This story is about a computed binder for thymidylate kinase, the enzyme that adds a phosphate to dTMP, here from an unclassified candidate division Zixibacteria bacterium. The binder is a 65-residue minibinder.

Target, thymidylate kinase: MRKGLLISFEGLDKVGKSTQVDRLMEHLTEHRKLNPILVREPGSTEVGEKIRDILADPALKGKISPLCEFMLYSASRAQLVTEVISPKLSAGELVIADRYYDSSSAYQGFGRGISLEFINKVNATVTLDLVPDLSILLTVENFVSESRKKPDRFAPNLFDDRLEQEFMDFRKKVQQGFWEIAQKEPDRFLVLDANEKREQLAKKIAARVDKLIKEKS

Starting design: MTLAEQLRELALAGRYEENLELLAEHGIPDDPYLNSMLYDDYDAYIVDDYIVYDYGDYVNVRRRR

This is the structural model for those sequences.
């Protein structure tokens, strides 16, 4: 079916996702001579940016329930899909989403404990069932193999008290969530080890995206 | 001055206890993952008994214990 392409980037914070998004955007514009559209969540629309302001407001931290948080992300996503993603895909354009509905499944589902059944229904509705043609997941090595290797670290030097322990537990739930999502849809996901060299990751991503573009031409 | 600007100014001046008092006055928990999905790239570092999360326009400070 001929249409535009939707590519999402997923993963924990601090895994180098933004660097790889920038590298892919550079590859597509400079090497492929394309005009990809980059969107971020929450945001990228007037409504979405106002929703981002609510979520980022320090005065509201701890006052936004997990369900409300999920619904705010979902509202931003609904607007982004209707206003930008769907029309651009219908016009045959290439859209790069820096996070998409998989982030809510991982963070609000696996991380916060909101029902995955509920999240799946909302995700499908607010995205108009627009599923990425490719989702690039940057993982820390061995979340699944935690017992045999070093855990991923949020940042150097954050690992010496009880709060750090709770922080690691949430991070583990989210990482496990991303892994389980990717395992259920192996054809959609390119799963990469975030600890690989930046240039090697960029090459793998560019090659997979170039293949996808060729397959749809 | 917004709350975020006040928190940032206190943190950058090393006035960490005043930053924490301001958070407490507004009922704000010191949970670093409340913002994890919003900010992918940020600095986090330890100063004495405090952890500082510098998101740019917003700086969150927490006690290590």
């Amino acid at each position: 079916m001929r249409k535009g392409l939707l590519i999402s980037f997923e993963g924990l914070d601090k895994v180098g996702k933004s660097t790889q998004v920038d590298r892919l955007m550079e590859h597509l514009t400079e090497h492929r001579k394309l005009n990809p559209i980059l969107v971020r969540e929450p945001g990228s629309t007037e409504v979405g940016e106002k929703i981002r302001d609510i979520l980022a407001d320090p005065a509201l931290k701890g006052k936004i329930s997990p369900l409300c948080e999920f619904m705010l992300y979902s509202a931003s996503r609904a607007q982004l899909v209707t206003e930008v993603i769907s029309p651009k895909l219908s016009a045959g354009e290439l859209v790069i989403a820096d996070r998409y509905y998989d982030s809510s499944s991982a963070y609000q589902g696996f991380g916060r404990g909101i029902s995955l059944e509920f999240i799946n229904k909302v995700n499908a509705t607010v995205t108009l069932d627009l599923v990425p043609d490719l989702s690039i997941l940057l993982t820390v090595e061995n979340f699944v193999s935690e017992s045999r290797k070093k855990p991923d670290r949020f940042a150097p030097n954050l690992f010496d008290d009880r709060l750090e322990q709770e922080f690691m537990d949430f991070r583990k739930k989210v990482q496990q969530g991303f892994w389980e999502i990717a395992q259920k849809e192996p054809d959609r996901f390119l799963v990469l080890d975030a600890n690989e060299k930046r240039e090697q990751l960029a090459k793998k991503i560019a090659a997979r995206v170039d293949k996808l573009i060729k397959e749809k031409s | 001055m917004t709350l975020a600007e006040q928190l940032r100014e206190l943190a950058l001046a090393g006035r960490y206890e005043e930053n924490l008092e301001l958070l407490a006055e507004h009922g704000i928990p010191d949970d670093p993952y409340l913002n994890s999905m919003l900010y992918d790239d940020y600095d986090a570092y330890i100063v004495d008994d405090y952890i500082v999360y510098d998101y740019g326009d917003y700086v969150n400070v927490r006690r290590r214990r």

In the starting model, the binder's helix 1 rests Leu3, Ala4 and Leu7 on the target's Pro58 and Ala59. Helix 3 sets Met37 and Leu38 against a patch that includes the target's Tyr73. In the loop that follows, Asp40 forms salt bridges with the target's Lys17 and Arg99, and Tyr42 hydrogen-bonds to its Asp13. Further along, Ile46 and Ile51 lie against the target's Leu158, and Arg62 against its Leu163.

The structures and the verdicts on binding both come from computer models of the complex, not from experiments. Each variant is compared with the current lead, meaning the best design so far, and replaces it only if it is predicted to bind better.

## Y39K and I46V

Does combining Y39K and I46V do anything to binding at all?

Result: Yes, it is predicted to weaken it, so the starting design stays the current lead.

Tyr39, in the loop after helix 3, makes only slight contact with the target's Asp13 and Ala56. Ile46, on strand 1, has more to lose: it nestles against the target's Asn157 and Leu158. The model finds no reliable placement for the variant, so its new contacts can't be read. Valine is smaller than isoleucine and may cover less of that patch, but the two substitutions are not separated here.

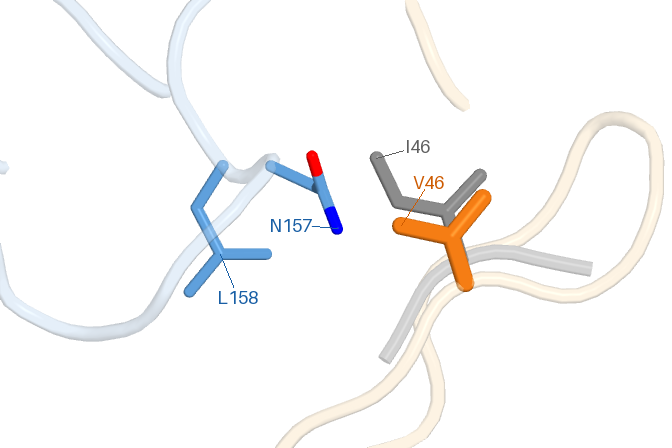
I46V beside the target's Asn157 and Leu158, with the old side chain in gray, the new one in orange, target residues in blue, and the variant laid onto the earlier design's pose. The close-ups each come from a single predicted structure, whose polar contacts are dashed; the text counts only contacts that most of the models share.

## A4K and A44V

With A4K and A44V in place, does the binder become less sticky toward the target?

Result: No, it is predicted to become stickier, and this variant becomes the current lead.

On helix 1, Lys4 still rests on the target's Pro58, as Ala4 did. On strand 1, Ala44 only grazed the target's Phe154 and Leu158, while Val44 sits firmly against Leu158. A larger nonpolar side chain plausibly suits that greasy neighbor. Elsewhere, the backbone of Met37 gains a hydrogen bond to the target's Arg99 and Asp40 gains one to Ser18, while His26 loses its backbone bond to Lys63. The pair shares the credit.

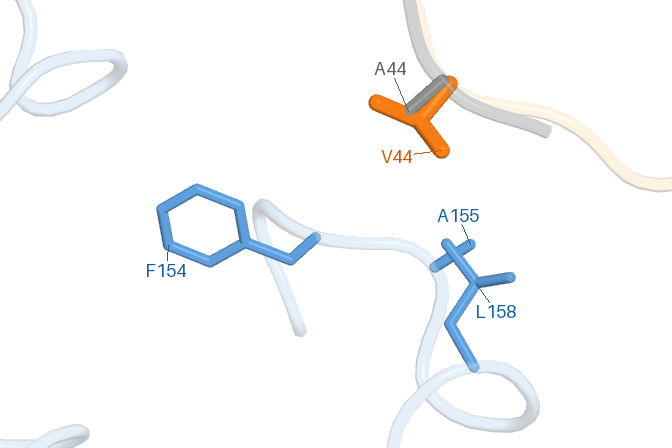
A44V beside the target's Phe154, Ala155 and Leu158.

## S36Y and Y42E

Is the pairing of S36Y and Y42E expected to be affinity-enhancing or affinity-reducing?

Result: Expected to be reducing, by a large margin. The current lead is unchanged.

Ser36, on helix 3, packs against the target's Phe167. Tyr42, in the following loop, hydrogen-bonds to the target's Asp13, lies against Asp13 and Lys14, and adds a backbone hydrogen bond to Lys14. The variant has no trustworthy pose to compare. One likely problem is charge, since Glu42 would bring a negative group toward the negative Asp13. How much S36Y adds to the damage is unknown.

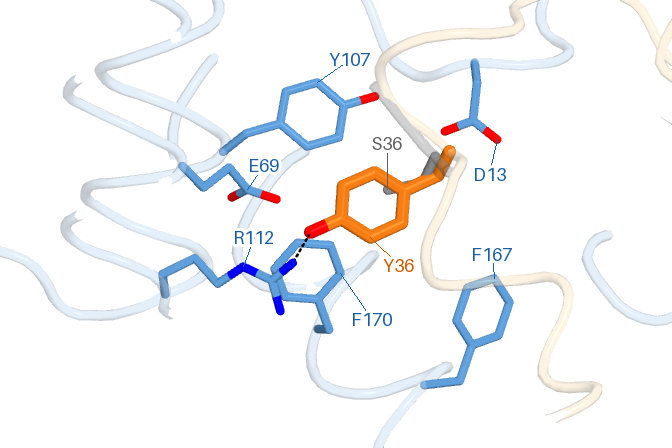
S36Y with the target's Asp13, Glu69, Tyr107, Arg112, Phe167 and Phe170.

## L3I

Does L3I do anything to binding at all?

Result: Not really; it is predicted to be neutral, and the current lead is kept.

Leu3, near the start of helix 1, lies against the target's Pro58 and Ala59. Ile3 keeps no steady contact with the target, and two hydrogen bonds elsewhere also disappear: Met37's backbone to Arg99, and Asp40 to Ser18. Losses like these might be expected to hurt, so the contacts don't explain the flat result. This edge of the interface seems to carry little of the predicted binding.

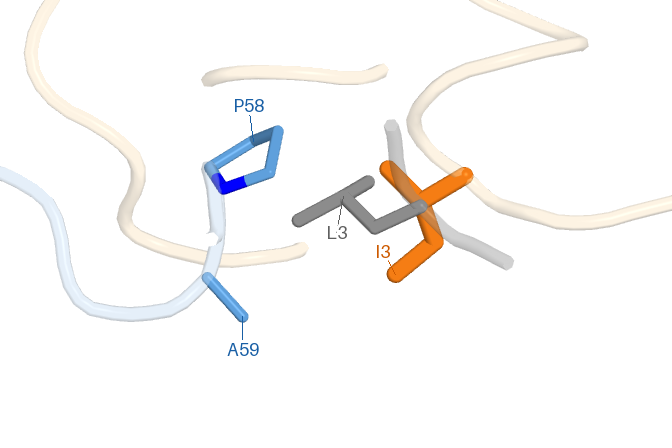
L3I beside the target's Pro58 and Ala59.

## D41L and R65K

With D41L and R65K together, does the binder become less sticky toward the target?

Result: Yes, much less sticky, according to the prediction. The current lead stays.

Neither original residue looks vital in the model. Asp41, in the loop after helix 3, just brushes the target's Ser18, and Arg65, at the binder's far end, just brushes Asp161 and Arg162. The variant gives no dependable pose, and such light contacts don't account for so large a drop. R65K keeps the positive charge, so D41L, which swaps a charged side chain for a greasy one, is the more drastic change, though the pair leaves the blame open.

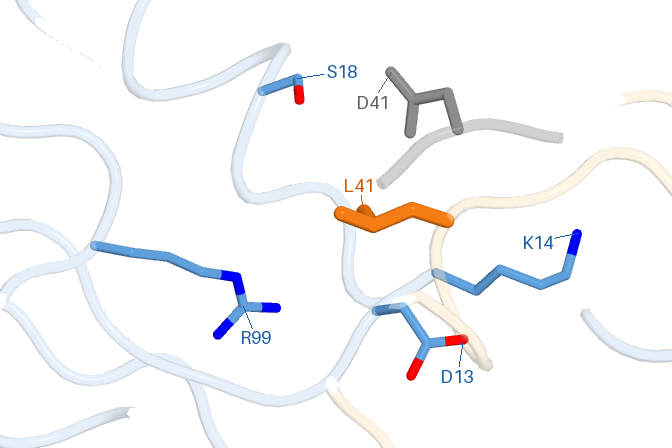
D41L near the target's Asp13, Lys14, Ser18 and Arg99, with the variant laid onto the earlier design's pose.

## Y33F and N60D

Is Y33F with N60D expected to be affinity-enhancing or affinity-reducing?

Result: Expected to be enhancing, and the variant is the new current lead.

On strand 3, Asn60 made only slight contact with the target's Lys61, whereas Asp60 forms a salt bridge with it, a natural match of opposite charges. On helix 3, Tyr33 packed against the target's Arg112, Phe167 and Phe170; Phe33 turns up against Ala56 and Lys61 instead. The hydrogen bonds from Met37 and Asp40 to Arg99 and Ser18 are absent again, while Arg65 gains a backbone bond with Arg162. The new salt bridge is an appealing explanation, but this variant alone can't prove it.

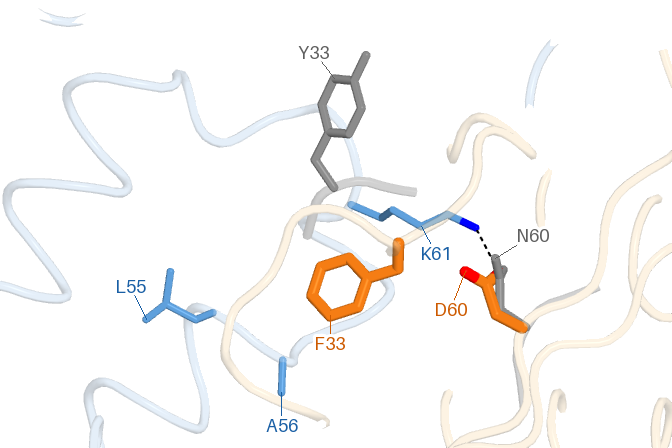
Y33F and N60D near the target's Leu55, Ala56 and Lys61, with the old binder laid onto the new pose.

## L23Q and P29S

Does changing L23Q and P29S together do anything to binding at all?

Result: Yes, it is predicted to strengthen it, and the current lead now carries both substitutions.

Leu23, on helix 2, had no steady contact with the target, and Gln23 only grazes Lys61. In the next loop, Ser29 does what Pro29 did, packing against the target's Lys61 and hydrogen-bonding to it through the backbone. Farther away, Tyr42 gains a hydrogen bond to Arg171, and Arg65 loses its backbone bond with Arg162. These modest changes don't clearly explain the gain, and the two substitutions remain untested apart.

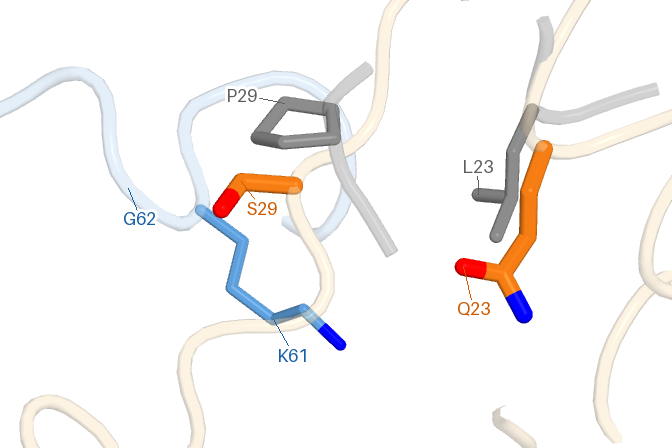
P29S and L23Q near the target's Lys61 and Gly62.

## D40L

With D40L, does the binder become less sticky toward the target?

Result: Yes, far less sticky in the prediction, so the current lead holds.

Asp40 sits in the loop after helix 3, where it forms salt bridges with the target's Lys17 and Arg99 and shares a backbone hydrogen bond with Lys14. Leu40 has only glancing contacts, and the whole binder shifts. New salt bridges appear from Asp43 to Lys14 and from Asp57 to Arg52, but Leu38 loses its hold on Arg52, Leu55 and Ala56. The likeliest reason is charge: leucine cannot pair with the target's two basic residues.

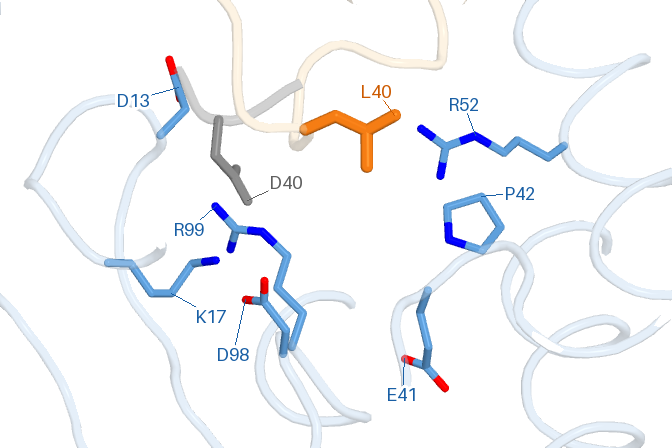
D40L near the target's Asp13, Lys17, Glu41, Pro42, Arg52, Asp98 and Arg99.

## F33Y

Is F33Y, which restores the original tyrosine, expected to be affinity-enhancing or affinity-reducing?

Result: Expected to be neither, so the current lead is unchanged.

In the current lead, Phe33 has no steady contact with the target. Tyr33 packs against Arg112 and Phe170, yet the prediction barely moves. Small contacts nearby are traded too: Leu34 now packs on Lys61, while Asp41 loses a hydrogen bond to Ser18. The tyrosine's hydroxyl seems to matter little here. That also hints that Y33F was not the main source of the earlier paired gain, although the surrounding design has changed since.

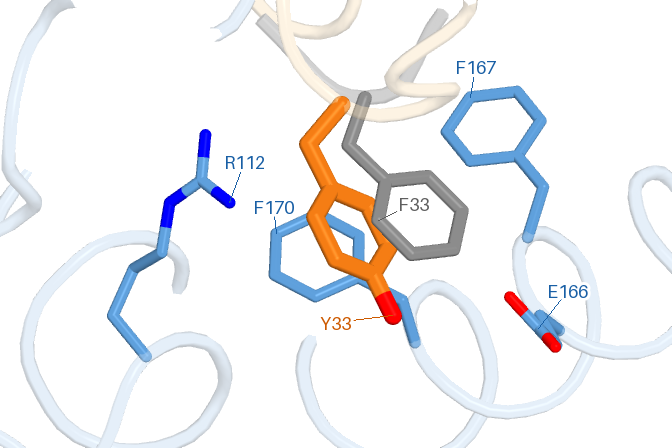
F33Y near the target's Arg112, Glu166, Phe167 and Phe170.

## S36D

Does S36D do anything to binding at all?

Result: Yes, it is predicted to weaken it, and the current lead remains in place.

Ser36 is on the face of helix 3 near the target's Tyr107. Asp36 packs against Tyr107 and Phe170, so contact is not lacking. But it also places a negative charge near the target's negative Asp13, and that repulsion is a reasonable suspect. Nearby, Asp40 gains hydrogen bonds to Ser18 but loses its salt bridge with Arg99, and Ser29 loses its backbone bond to Lys61.

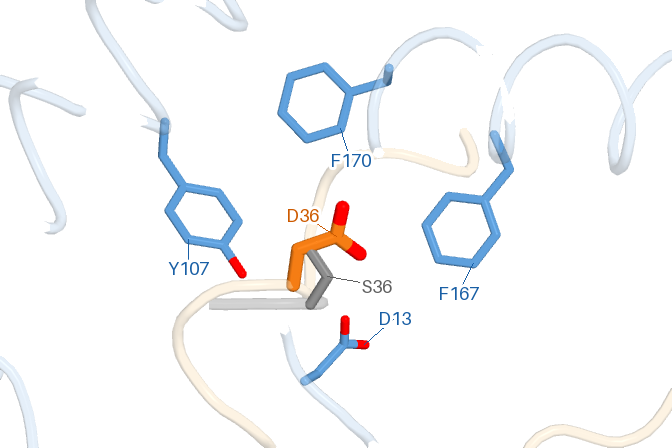
S36D near the target's Asp13, Tyr107, Phe167 and Phe170.

## R62E and R65A

With R62E and R65A, does the binder become less sticky toward the target?

Result: Yes, it is predicted to be less sticky, and the current lead stays.

Arg62, on strand 3, forms salt bridges with the target's Asp161 and Glu164 and packs on Leu163. Glu62 gives those up for a single salt bridge with Lys61. Arg65 loses its backbone hydrogen bond to Asp161 when it becomes Ala65. Reversing the charge at 62, opposite two acidic residues, is a probable cause, but R65A may contribute.

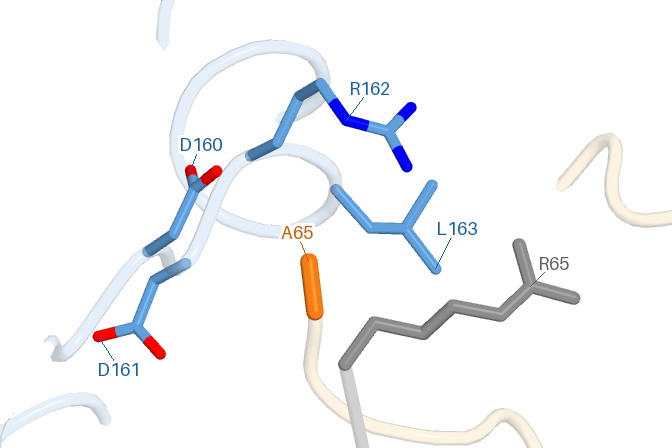
R65A near the target's Asp160, Asp161, Arg162 and Leu163.

## H26R and Y39M

Is H26R with Y39M expected to be affinity-enhancing or affinity-reducing?

Result: Expected to be strongly reducing. The current lead is kept.

His26, at helix 2, lightly touches the target's Lys63, and Tyr39 lightly touches Asp13 and Ala56. The variant settles into no reliable pose, and these faint contacts don't explain the size of the fall. Arg26 would put a positive charge near the positive Lys63, which may not help, but either substitution could be responsible.

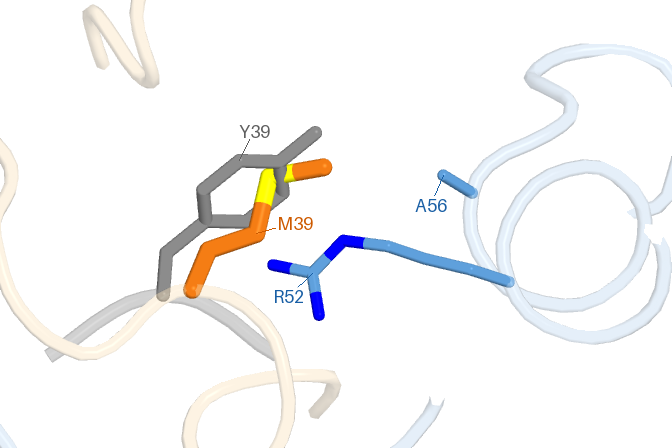
Y39M near the target's Arg52 and Ala56.

## D43E

Does D43E do anything to binding at all?

Result: Not really; the prediction is neutral, and the current lead stands.

Asp43, on strand 1, has no steady contact with the target, and the longer Glu43 only skims Lys14. The negative charge is kept, and little is gained by extending it. Some neighboring contacts change places, with Asp40 picking up a hydrogen bond to Ser18 as Asp41 loses its own.

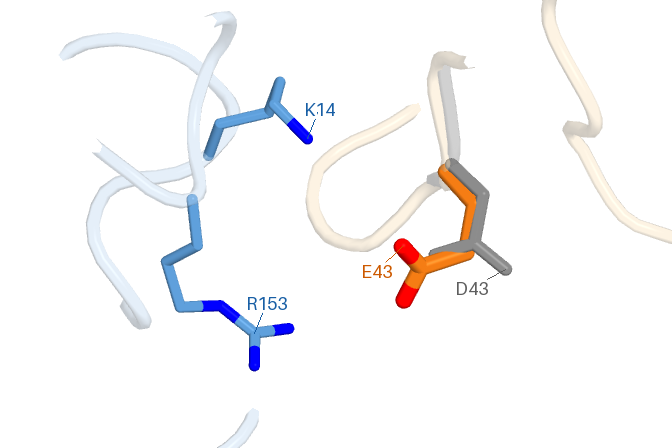
D43E near the target's Lys14 and Arg153.

## F33A

With F33A, does the binder become less sticky toward the target?

Result: No, it is predicted to become stickier, and this variant takes over as the current lead.

Phe33 had no steady contact with the target, while the much smaller Ala33 packs against Phe167 and Phe170. Around it, Leu34 settles on Lys61, Met37's backbone hydrogen-bonds to Arg99, and Asp40 hydrogen-bonds to Ser18. Tyrosine and phenylalanine performed alike here, so a plausible reading is that this spot on helix 3 favors a small side chain over a bulky ring.

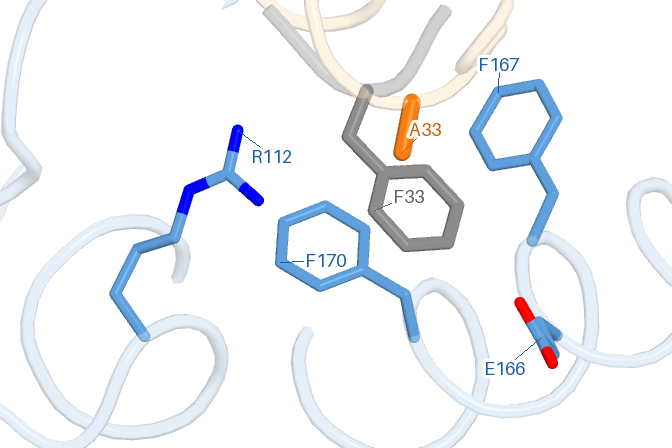
F33A near the target's Arg112, Glu166, Phe167 and Phe170.

## M37V and Y39K

Is M37V with Y39K expected to be affinity-enhancing or affinity-reducing?

Result: Expected to be heavily reducing, so the current lead is retained.

Met37, on helix 3, packs against the target's Tyr73, Ser103 and Tyr107, and its backbone hydrogen-bonds to Arg99. Tyr39 again has only slight contacts to lose. No dependable pose emerges for the variant. Valine is shorter than methionine and probably fills less of the space beside those tyrosines, but Y39K came along too, so the cause stays shared.

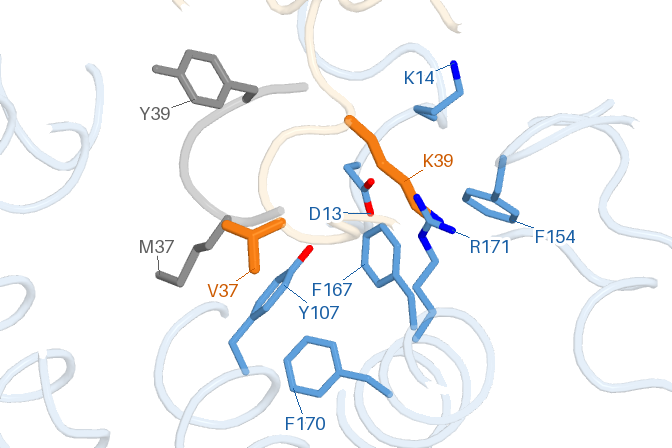
M37V and Y39K near the target's Asp13, Lys14, Tyr107, Phe154, Phe167, Phe170 and Arg171.

## What this target wants from a binder

The overall best is the F33A variant, which also carries A4K, L23Q, P29S, A44V and N60D. It is predicted to bind far better than the starting design.

Final design: MTLKEQLRELALAGRYEENLELQAEHGISDDPALNSMLYDDYDVYIVDDYIVYDYGDYVDVRRRR

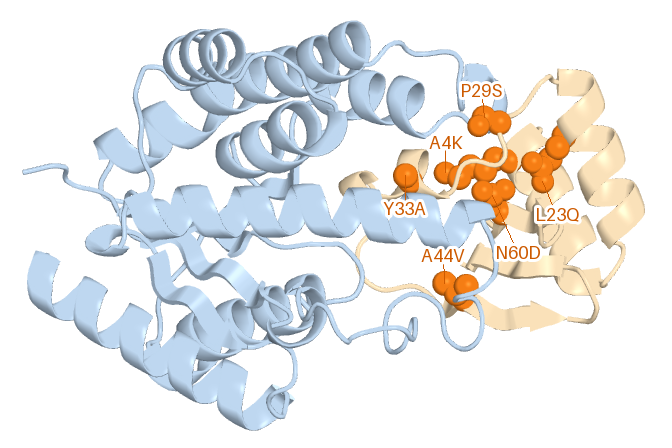
The whole final complex, with the target in pale blue, the binder in pale orange, and the side chains that differ from the start as orange spheres.

The predictions favor a negative side chain at position 40, facing the target's Lys17 and Arg99; a greasy leucine there, tested alone, is very costly. Asp60 pairs with Lys61 and Arg62 with Asp161 and Glu164, so matched charges look worth keeping, though both positions were only changed alongside others.

On helix 3, the predictions favor alanine at 33 over phenylalanine or tyrosine. Position 36 does best with its small, uncharged serine: aspartate alone hurts, and tyrosine failed in a pair. Met37 and Leu38 fill the nonpolar patch around Tyr73, and trimming Met37 to valine coincided with a steep loss.

Tyr42 is best left alone near Asp13, where an added negative charge is a risk. Valine at 44 and isoleucine at 46 suit the area around Leu158. Tyr39 and Asp41 touch the target only lightly, yet every variant that changed them fared worse, always in company, so caution is sensible. Positions 3 and 43 tolerate the similar residues tried, which makes them less promising places to look for gains.